# Mutating a minibinder against a peptidase S24

The target, a peptidase S24 from a Verrucomicrobiota bacterium: MKNADIHTGGSGGGFPSPAEHFPKGSLSLDDYLVKRPAATFFMRMEGEALVLQGICPGDILVVDRSLAPAPGDLAVVVVENEYLVRVWRKGKDGGVRLEAANPAFEPIDVPPRHPVDLFGKVTAVVRKL

The starting binder, 63 residues long: MSKELKKLVKELEKKLDELKKKGKPGSTPASIEKVVDKIFAKAKDPEDYLVINKKILPYFLVQ

Predicted complex (target, then binder):
């Protein structure tokens, strides 16, 4: 029962207020950040590949394995047995281009005949100060 | 959390720790993902998900 009727002040035939339809309790950041818990992992950012996106070493990335990235999204991929996080872009001839948000890092071009090994889409970034 | 789930989580922690050391033949992202899939097929309680992520976060790195 998500709705409740509350009479103000007692008996007397008062009507429920529309304000009595309050949502449950407090905001949970886990509920806000995690839409599919069974598909979601937290990963810790290392290095500076995404500094121009404002993502710094030590940040926590919320990664949803049930989602495929669209162009412009951040995605976690596996390249040479390492987890990398990059900006997902369309590549040549239907391939994928994986870009860092840092000019010191070379883009990775993945041709269409070698499908990208996708771990998941980054849906949020959390930084504890 | 069930005994089976706790065992899988310990396996995941071990594989993630081994991956951090690079070059370990028995620990790859592919093998980690197989264990991940088993864990989340068995984890039914949202509270289990939080415990699991808390345990693996020190080891689950991306660059």
């Amino acid at each position: 029962m998500k709705n409740a009727d509350i009479h103000t002040g007692g008996s007397g035939g008062g009507f429920p207020s529309p304000a009595e339809h309050f949502p449950k309790g407090s905001l949970s950041l886990d509920d806000y950040l995690v839409k599919r818990p069974a598909a979601t992992f937290f990963m810790r950012m290392e290095g500076e590949a995404l500094v121009l996106q404002g993502i710094c070493p030590g940040d926590i990335l919320v990664v949803d394995r049930s989602l495929a990235p669209a162009p412009g999204d951040l995605a976690v991929v596996v390249v040479e047995n390492e987890y990398l996080v990059r900006v997902w872009r369309k590549g040549k001839d239907g391939g994928v281009r994986l870009e860092a948000a840092n000019p010191a890092f070379e883009p990775i071009d993945v041709p269409p005949r070698h499908p990208v090994d996708l771990f998941g889409k980054v849906t949020a970034v959390v930084r504890k100060l | 959390m069930s005994k089976e789930l706790k065992k899988l989580v310990k396996e995941l922690e071990k594989k993630l720790d081994e991956l951090k050391k690079k070059g370990k033949p028995g620990s790859t992202p592919a093998s980690i993902e197989k264990v991940v899939d088993k864990i989340f097929a068995k984890a039914k309680d949202p509270e289990d998900y939080l415990v699991i992520n808390k345990k693996i976060l020190p080891y689950f790195l991306v660059q």

The site centres on the target's strand T40 to M45 and a second stretch, E82 to R86, with V76, V78 and F119 adding hydrophobic surface and D30, E46, R65 and D117 adding charge. The binder has three helices and a short C-terminal strand, whose backbone hydrogen bonds to both stretches. Every structure and outcome here is a computational prediction, and none comes from an assay.

## L19W

Binder L19, in the first helix, packs against target Y83. With tryptophan here, the modelled interface deteriorates sharply. No reliable pose emerges, perhaps because the large indole cannot fit where leucine sits.

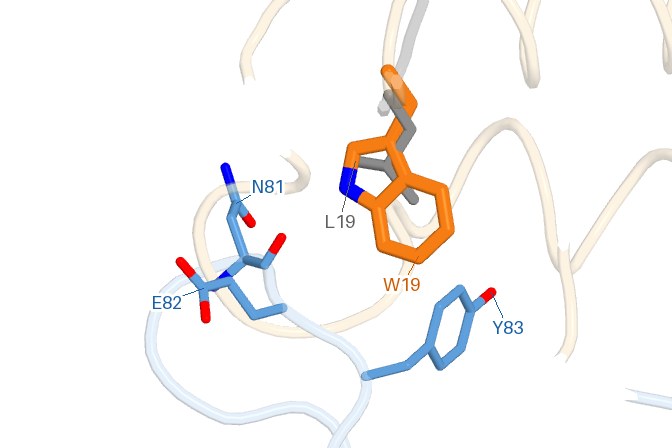
L19W laid onto the earlier pose near target N81, E82 and Y83, with the old side chain gray, the new one orange and target residues blue. The close-ups each come from a single predicted structure, whose polar contacts are dashed; the text follows the consensus of the predictions, so the two can differ.

## V36A+F40H+F60L+L61I

In the binder's second helix, V36 touches target F41 and R65, and F40 touches A38 and F41. In its strand, F60 lies against target F41, M43, Y83 and F119, while L61 makes only glancing contact. The combination is predicted to diminish binding. Binder I61 reaches target E46, but A36 loses R65 and L60 loses F119. Smaller side chains probably leave hydrophobic surface uncovered, though no mutation can be singled out.

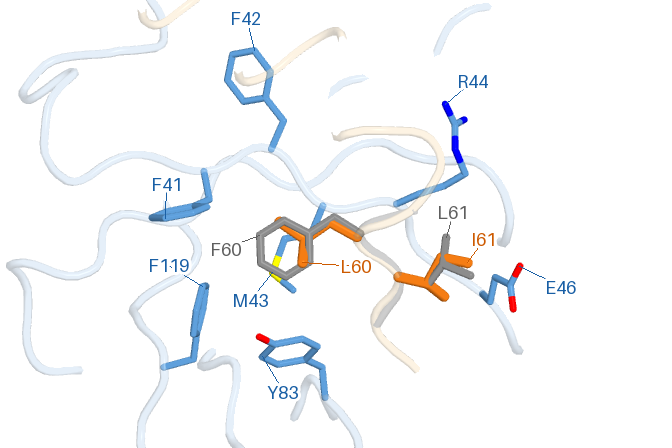
F60L and L61I near target F41, M43, R44, E46, Y83 and F119.

## V62I

Binder V62 nestles among target M43, M45, V76, Y83, L84 and V85, and its backbone bonds to R44 and E46. On changing it to isoleucine, the modelled interface deteriorates. The backbone bonds survive, but the M45 contact goes, suggesting a pocket too snug for even one extra carbon.

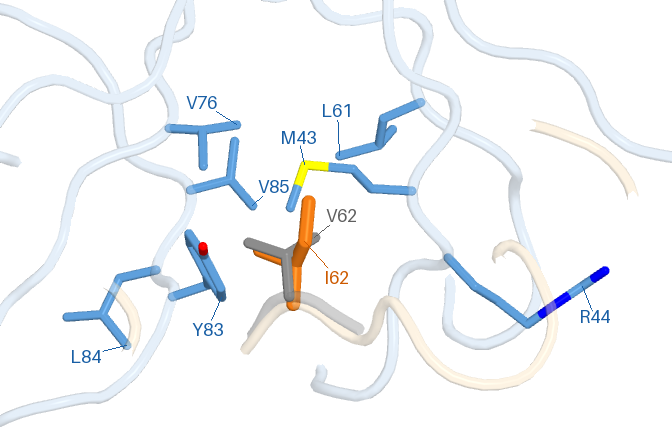
V62I among target M43, V76, Y83, L84 and V85.

## Q63N

The binder's terminal Q63 packs against target E46 and L84 and hydrogen bonds to E82, while its backbone bonds to Y83, V85 and R86. Predicted binding is essentially unchanged with asparagine. The shorter side chain gives up its contacts but the backbone bonds stay, so they probably matter more.

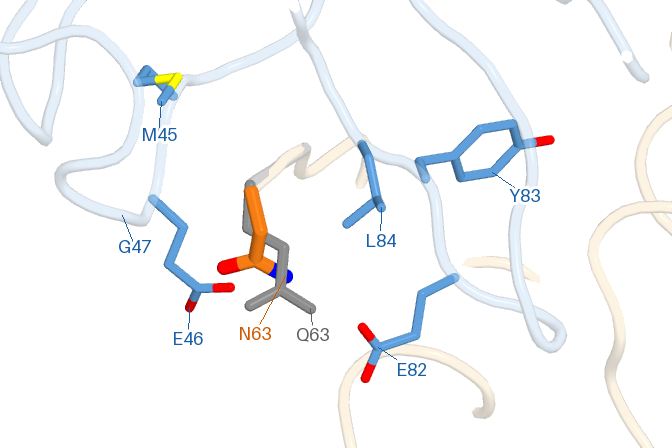
Q63N beside target E46, E82, Y83 and L84.

## I32L+F60N

Binder I32, in the second helix, grazes target Y83, and F60 covers the patch formed by target F41, M43, Y83 and F119. This pair is predicted to diminish binding severely, and the model finds no dependable pose. Placing a small polar amide on that hydrophobic patch is the likelier cause, although I32L may contribute.

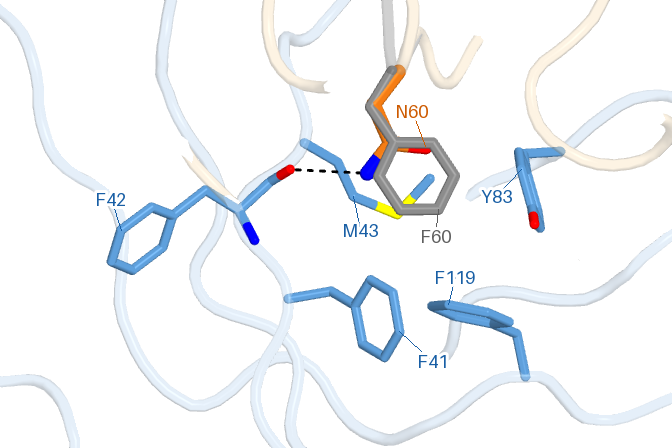
F60N facing target F41, M43, Y83 and F119.

## Y49M

Y49, in the binder's third helix, rests on target V34 and P37. With methionine, the modelled interface improves, making this the best design so far. M49 keeps P37 and trades V34 for F41, which a flexible, nonpolar chain may reach more easily than a rigid ring. Binder F40 also gains target R65 and binder P46 gains P37, while binder E33 loses its salt bridge to R65.

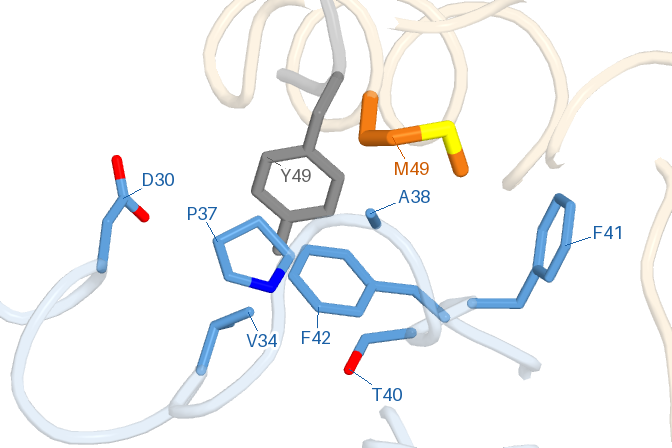
Y49M near target V34, P37, A38 and F41.

## K22E+L50K+L61P+Q63N

Binder K22 has no lasting target contact, L50 packs against target D30, L61 skims the target's strand, and Q63 now holds on through its backbone alone. Relative to the Y49M design, the modelled interface deteriorates. Yet binder K50 forms a salt bridge with target D30, P61 touches E46, and N63 bonds to E82. These contacts do not explain the decline, though proline may strain the binder's strand.

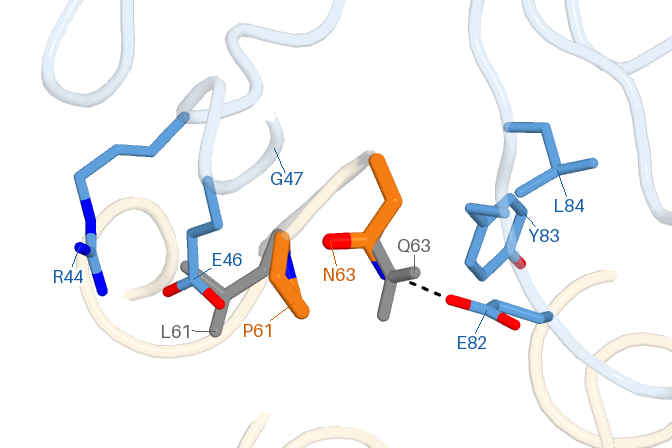
Q63N and L61P near target R44, E46, E82 and Y83.

## L12M+E33Y+F40L+V62W

Binder L12 brushes target F41, and E33 touches F119 near the like-charged D117. Binder F40 lies on target A38, A39, F41 and R65, and V62 fills its pocket. Predicted binding falls steeply, with no credible pose remaining. Since even isoleucine is disfavored at binder position 62, tryptophan is a natural suspect, but the other mutations cannot be cleared.

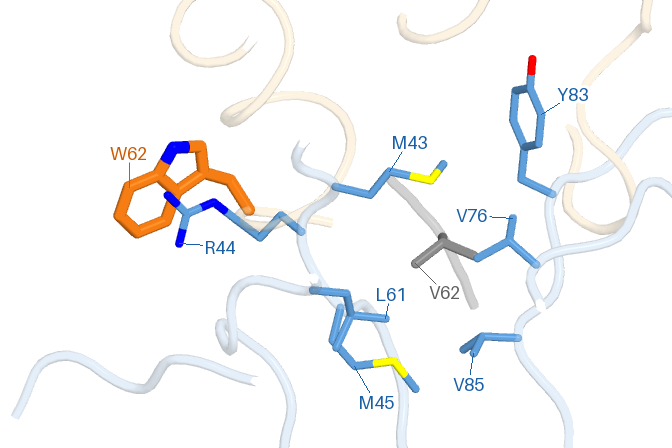
V62W laid onto the earlier pose among target M43, M45, V76, Y83 and V85.

## L19V+L57H

Binder L19 contacts target Y83, and L57, in the third helix, lies across target F42, M43, R44 and I60. Together these mutations are predicted to diminish binding. V19 no longer holds contact with the target, and H57 retains only F42 and I60. Either shortening the first side chain or making the second more polar could cost hydrophobic packing.

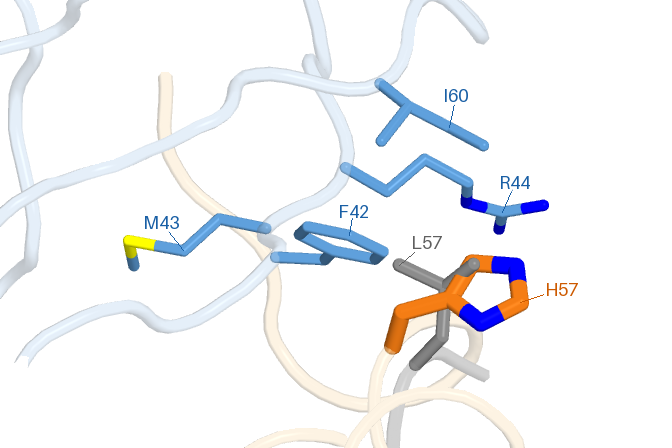
L57H against target F42, M43, R44 and I60.

## T28V+L61Y

T28, in the loop after the binder's first helix, just reaches target N81, while binder L61 grazes target M43, R44, E46 and Y83. The modelled interface improves greatly, and this mutant becomes the best design so far.

Binder V28 packs against target V78, N81, E82 and Y83 and makes backbone hydrogen bonds with N81. Binder G26 gains a backbone bond to Y83, although L19 and P29 lose contacts. Replacing threonine's hydroxyl with a methyl plausibly lets the loop settle onto the target. Meanwhile, binder Y61 lies against target R44 and E46, whose long side chains offer a surface for a ring. The two mutations share the credit.

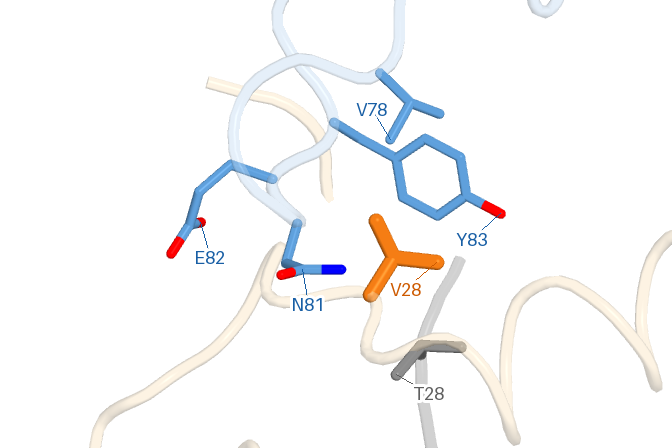
T28V beside target V78, N81, E82 and Y83.

## S27Y

Binder S27, in the same loop, lightly touches target N81 and E82. Tyrosine leaves predicted binding about where it was. It packs against N81 while binder Y61 loses target E46, so the position seems to accept bulk without profiting from it.

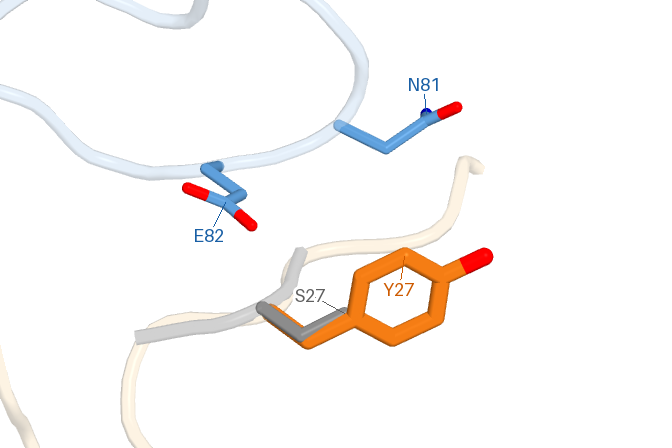
S27Y next to target N81 and E82.

## K20F+S27K+S31G+Q63N

Binder K20 and S31 make no persistent target contact, and S27 skims N81 and E82. Binder Q63 touches target E46 and bonds to E82. The set is predicted to diminish binding greatly. Binder K27 gains a salt bridge to E82, but the loop appears to slip: A30 takes over V28's packing on target V78 and its backbone pairing with N81, and G26 loses its bond to Y83. The salt bridge apparently cannot compensate.

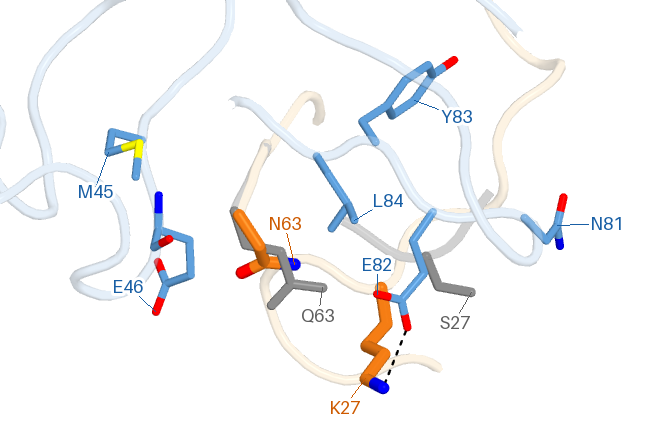
Q63N and S27K near target E46, N81, E82 and Y83.

## V28L

Binder V28 sits against target V78, N81, E82 and Y83. With leucine in its place, the modelled interface deteriorates markedly. The backbone bonds to N81 persist, but packing remains only on Y83. Since threonine also makes little contact here, the site seems to favor both valine's compact branched shape and its nonpolar character.

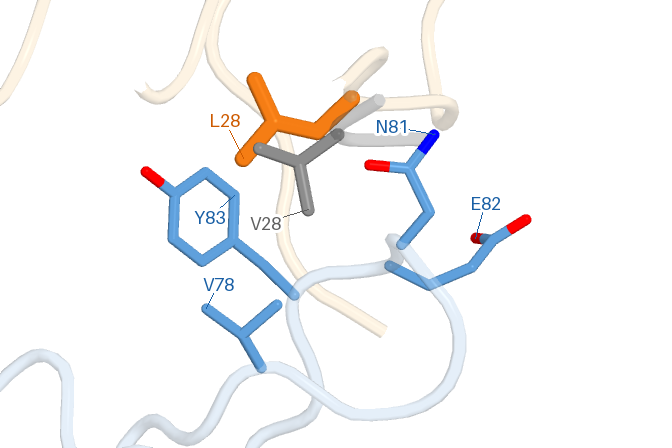
V28L among target V78, N81, E82 and Y83.

## S27H+P29L+P46V+Q63M

Binder S27 and P29 both graze target N81, P46 rests on target P37, and Q63 bonds to E82 alongside its backbone pairing. Predicted binding drops a long way. Binder L29 now occupies the V78 and Y83 surface, while V28 loses V78 and its backbone pairing with N81, and G26 lets go of Y83. Binder M63 also lacks the backbone bond to target V85. A displaced loop may be responsible, though the mutations are not separated.

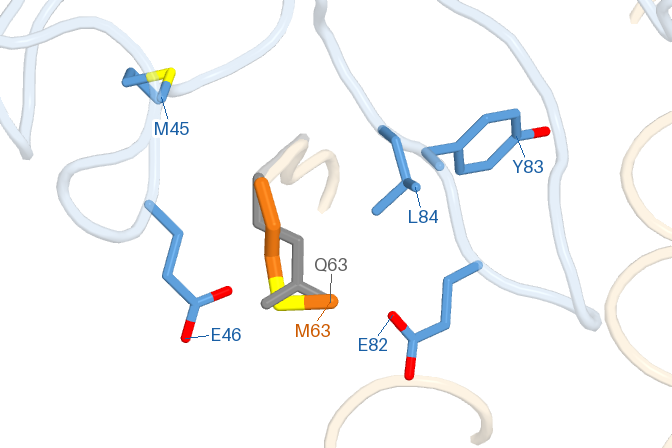
Q63M near target E46, E82, Y83 and L84.

## S27T+P58Q

Binder S27 is at the fringe of target N81 and E82, and P58, just before the binder's strand, has no stable target contact. The modelled interface deteriorates substantially. Neither new side chain gains a contact, yet binder G26 loses its bond to target Y83 and V28 loses V78. An indirect effect on backbone shape, from threonine's branching or the missing proline, is possible.

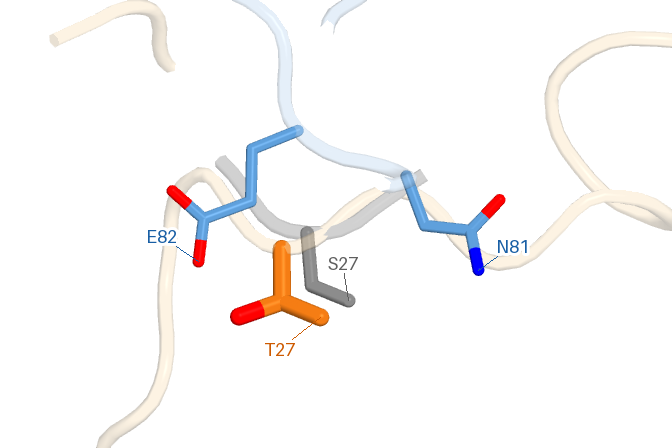
S27T beside target N81 and E82.

## E33Q+V35I+K38E+Q63N

In the binder's second helix, E33 lies close to the like-charged target D117, while V35 and K38 have no regular target contact. Binder Q63 touches target E46 and bonds to E82. This combination is predicted to boost binding and becomes the best design so far. Binder N63 preserves the glutamine's contacts, I35 and E38 stay clear of the target, and V28 loses a hydrogen bond to N81. Neutral Q33 plausibly relieves repulsion from D117, but it is not tested alone.

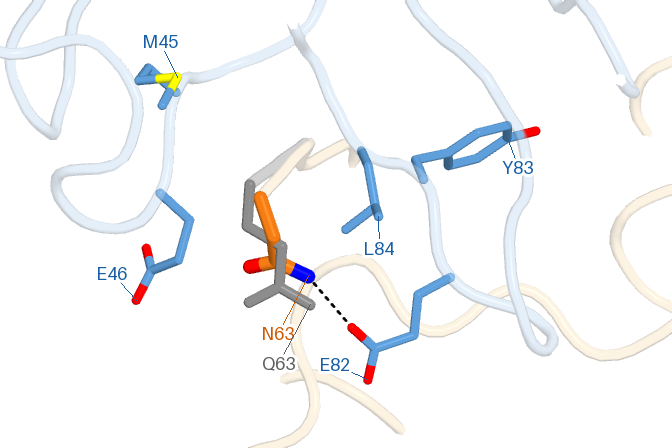
Q63N alongside target E46, E82, Y83 and L84.

## N53Q+L57N

Binder N53, in the third helix, hydrogen bonds to the backbone of target T40 and F42 and packs against F41 and F42. Binder L57 covers target F42, M43, R44 and I60. Predicted binding suffers badly, and no trustworthy pose is found. Glutamine may overshoot the backbone groups that asparagine reaches, and N57 would put a polar group on a largely hydrophobic surface.

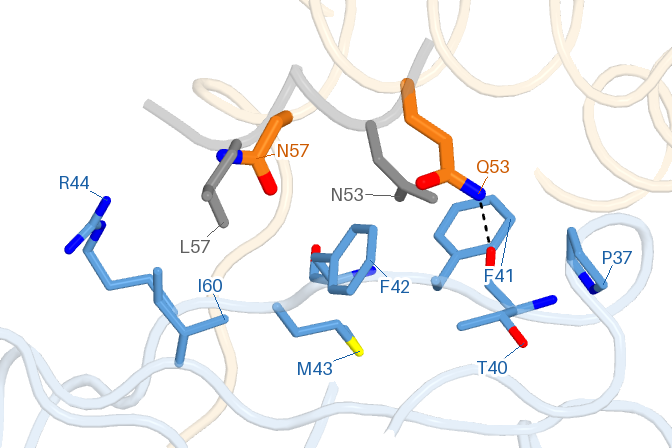
N53Q and L57N near target T40, F41, F42, M43, R44 and I60.

## The resulting design

The best design overall carries T28V+E33Q+V35I+K38E+Y49M+L61Y+Q63N. Its interface is modelled with confidence, and it is predicted to bind far better than the starting binder.

Its sequence: MSKELKKLVKELEKKLDELKKKGKPGSVPASIQKIVDEIFAKAKDPEDMLVINKKILPYFYVN

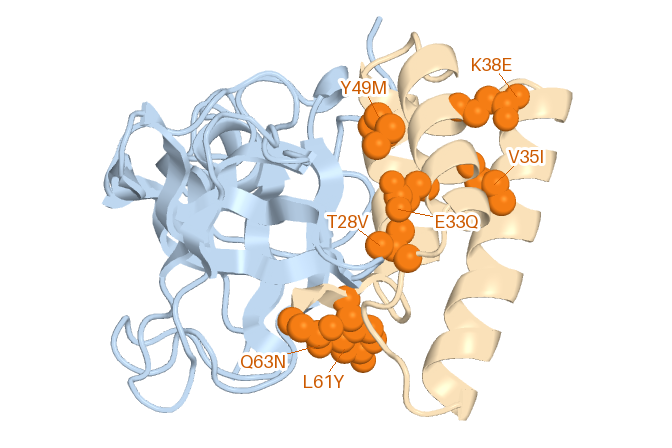
The whole final complex, with the target pale blue, the binder pale orange and side chains that differ from the start as orange spheres.

## What this target wants

The predictions favor a binder strand whose backbone pairs with target R44, E46, Y83 and V85. On that strand, they favor phenylalanine at binder position 60 and valine in the tight pocket at 62. Tyrosine at 61 accompanies a large gain, and either glutamine or asparagine serves at 63.

In the binder's loop, the predictions favor valine at 28, against target V78 and Y83, with the backbone bonded to N81 and Y83. In its helices, they favor nonpolar side chains at 36, 40, 49 and 57 around target F41 and F42, with methionine preferred to tyrosine at 49. The best design also keeps binder N53 bonded to the target backbone and D37 paired with target R65, and a neutral residue at 33 may help near target D117.

The models argue against enlarging binder positions 28 or 62, tryptophan at 19, and changes that unseat the loop. Mutants with polar residues at 57 or 60 also fare poorly, though always alongside other mutations, and new salt bridges at the edge of the site do not rescue the mutants that carry them.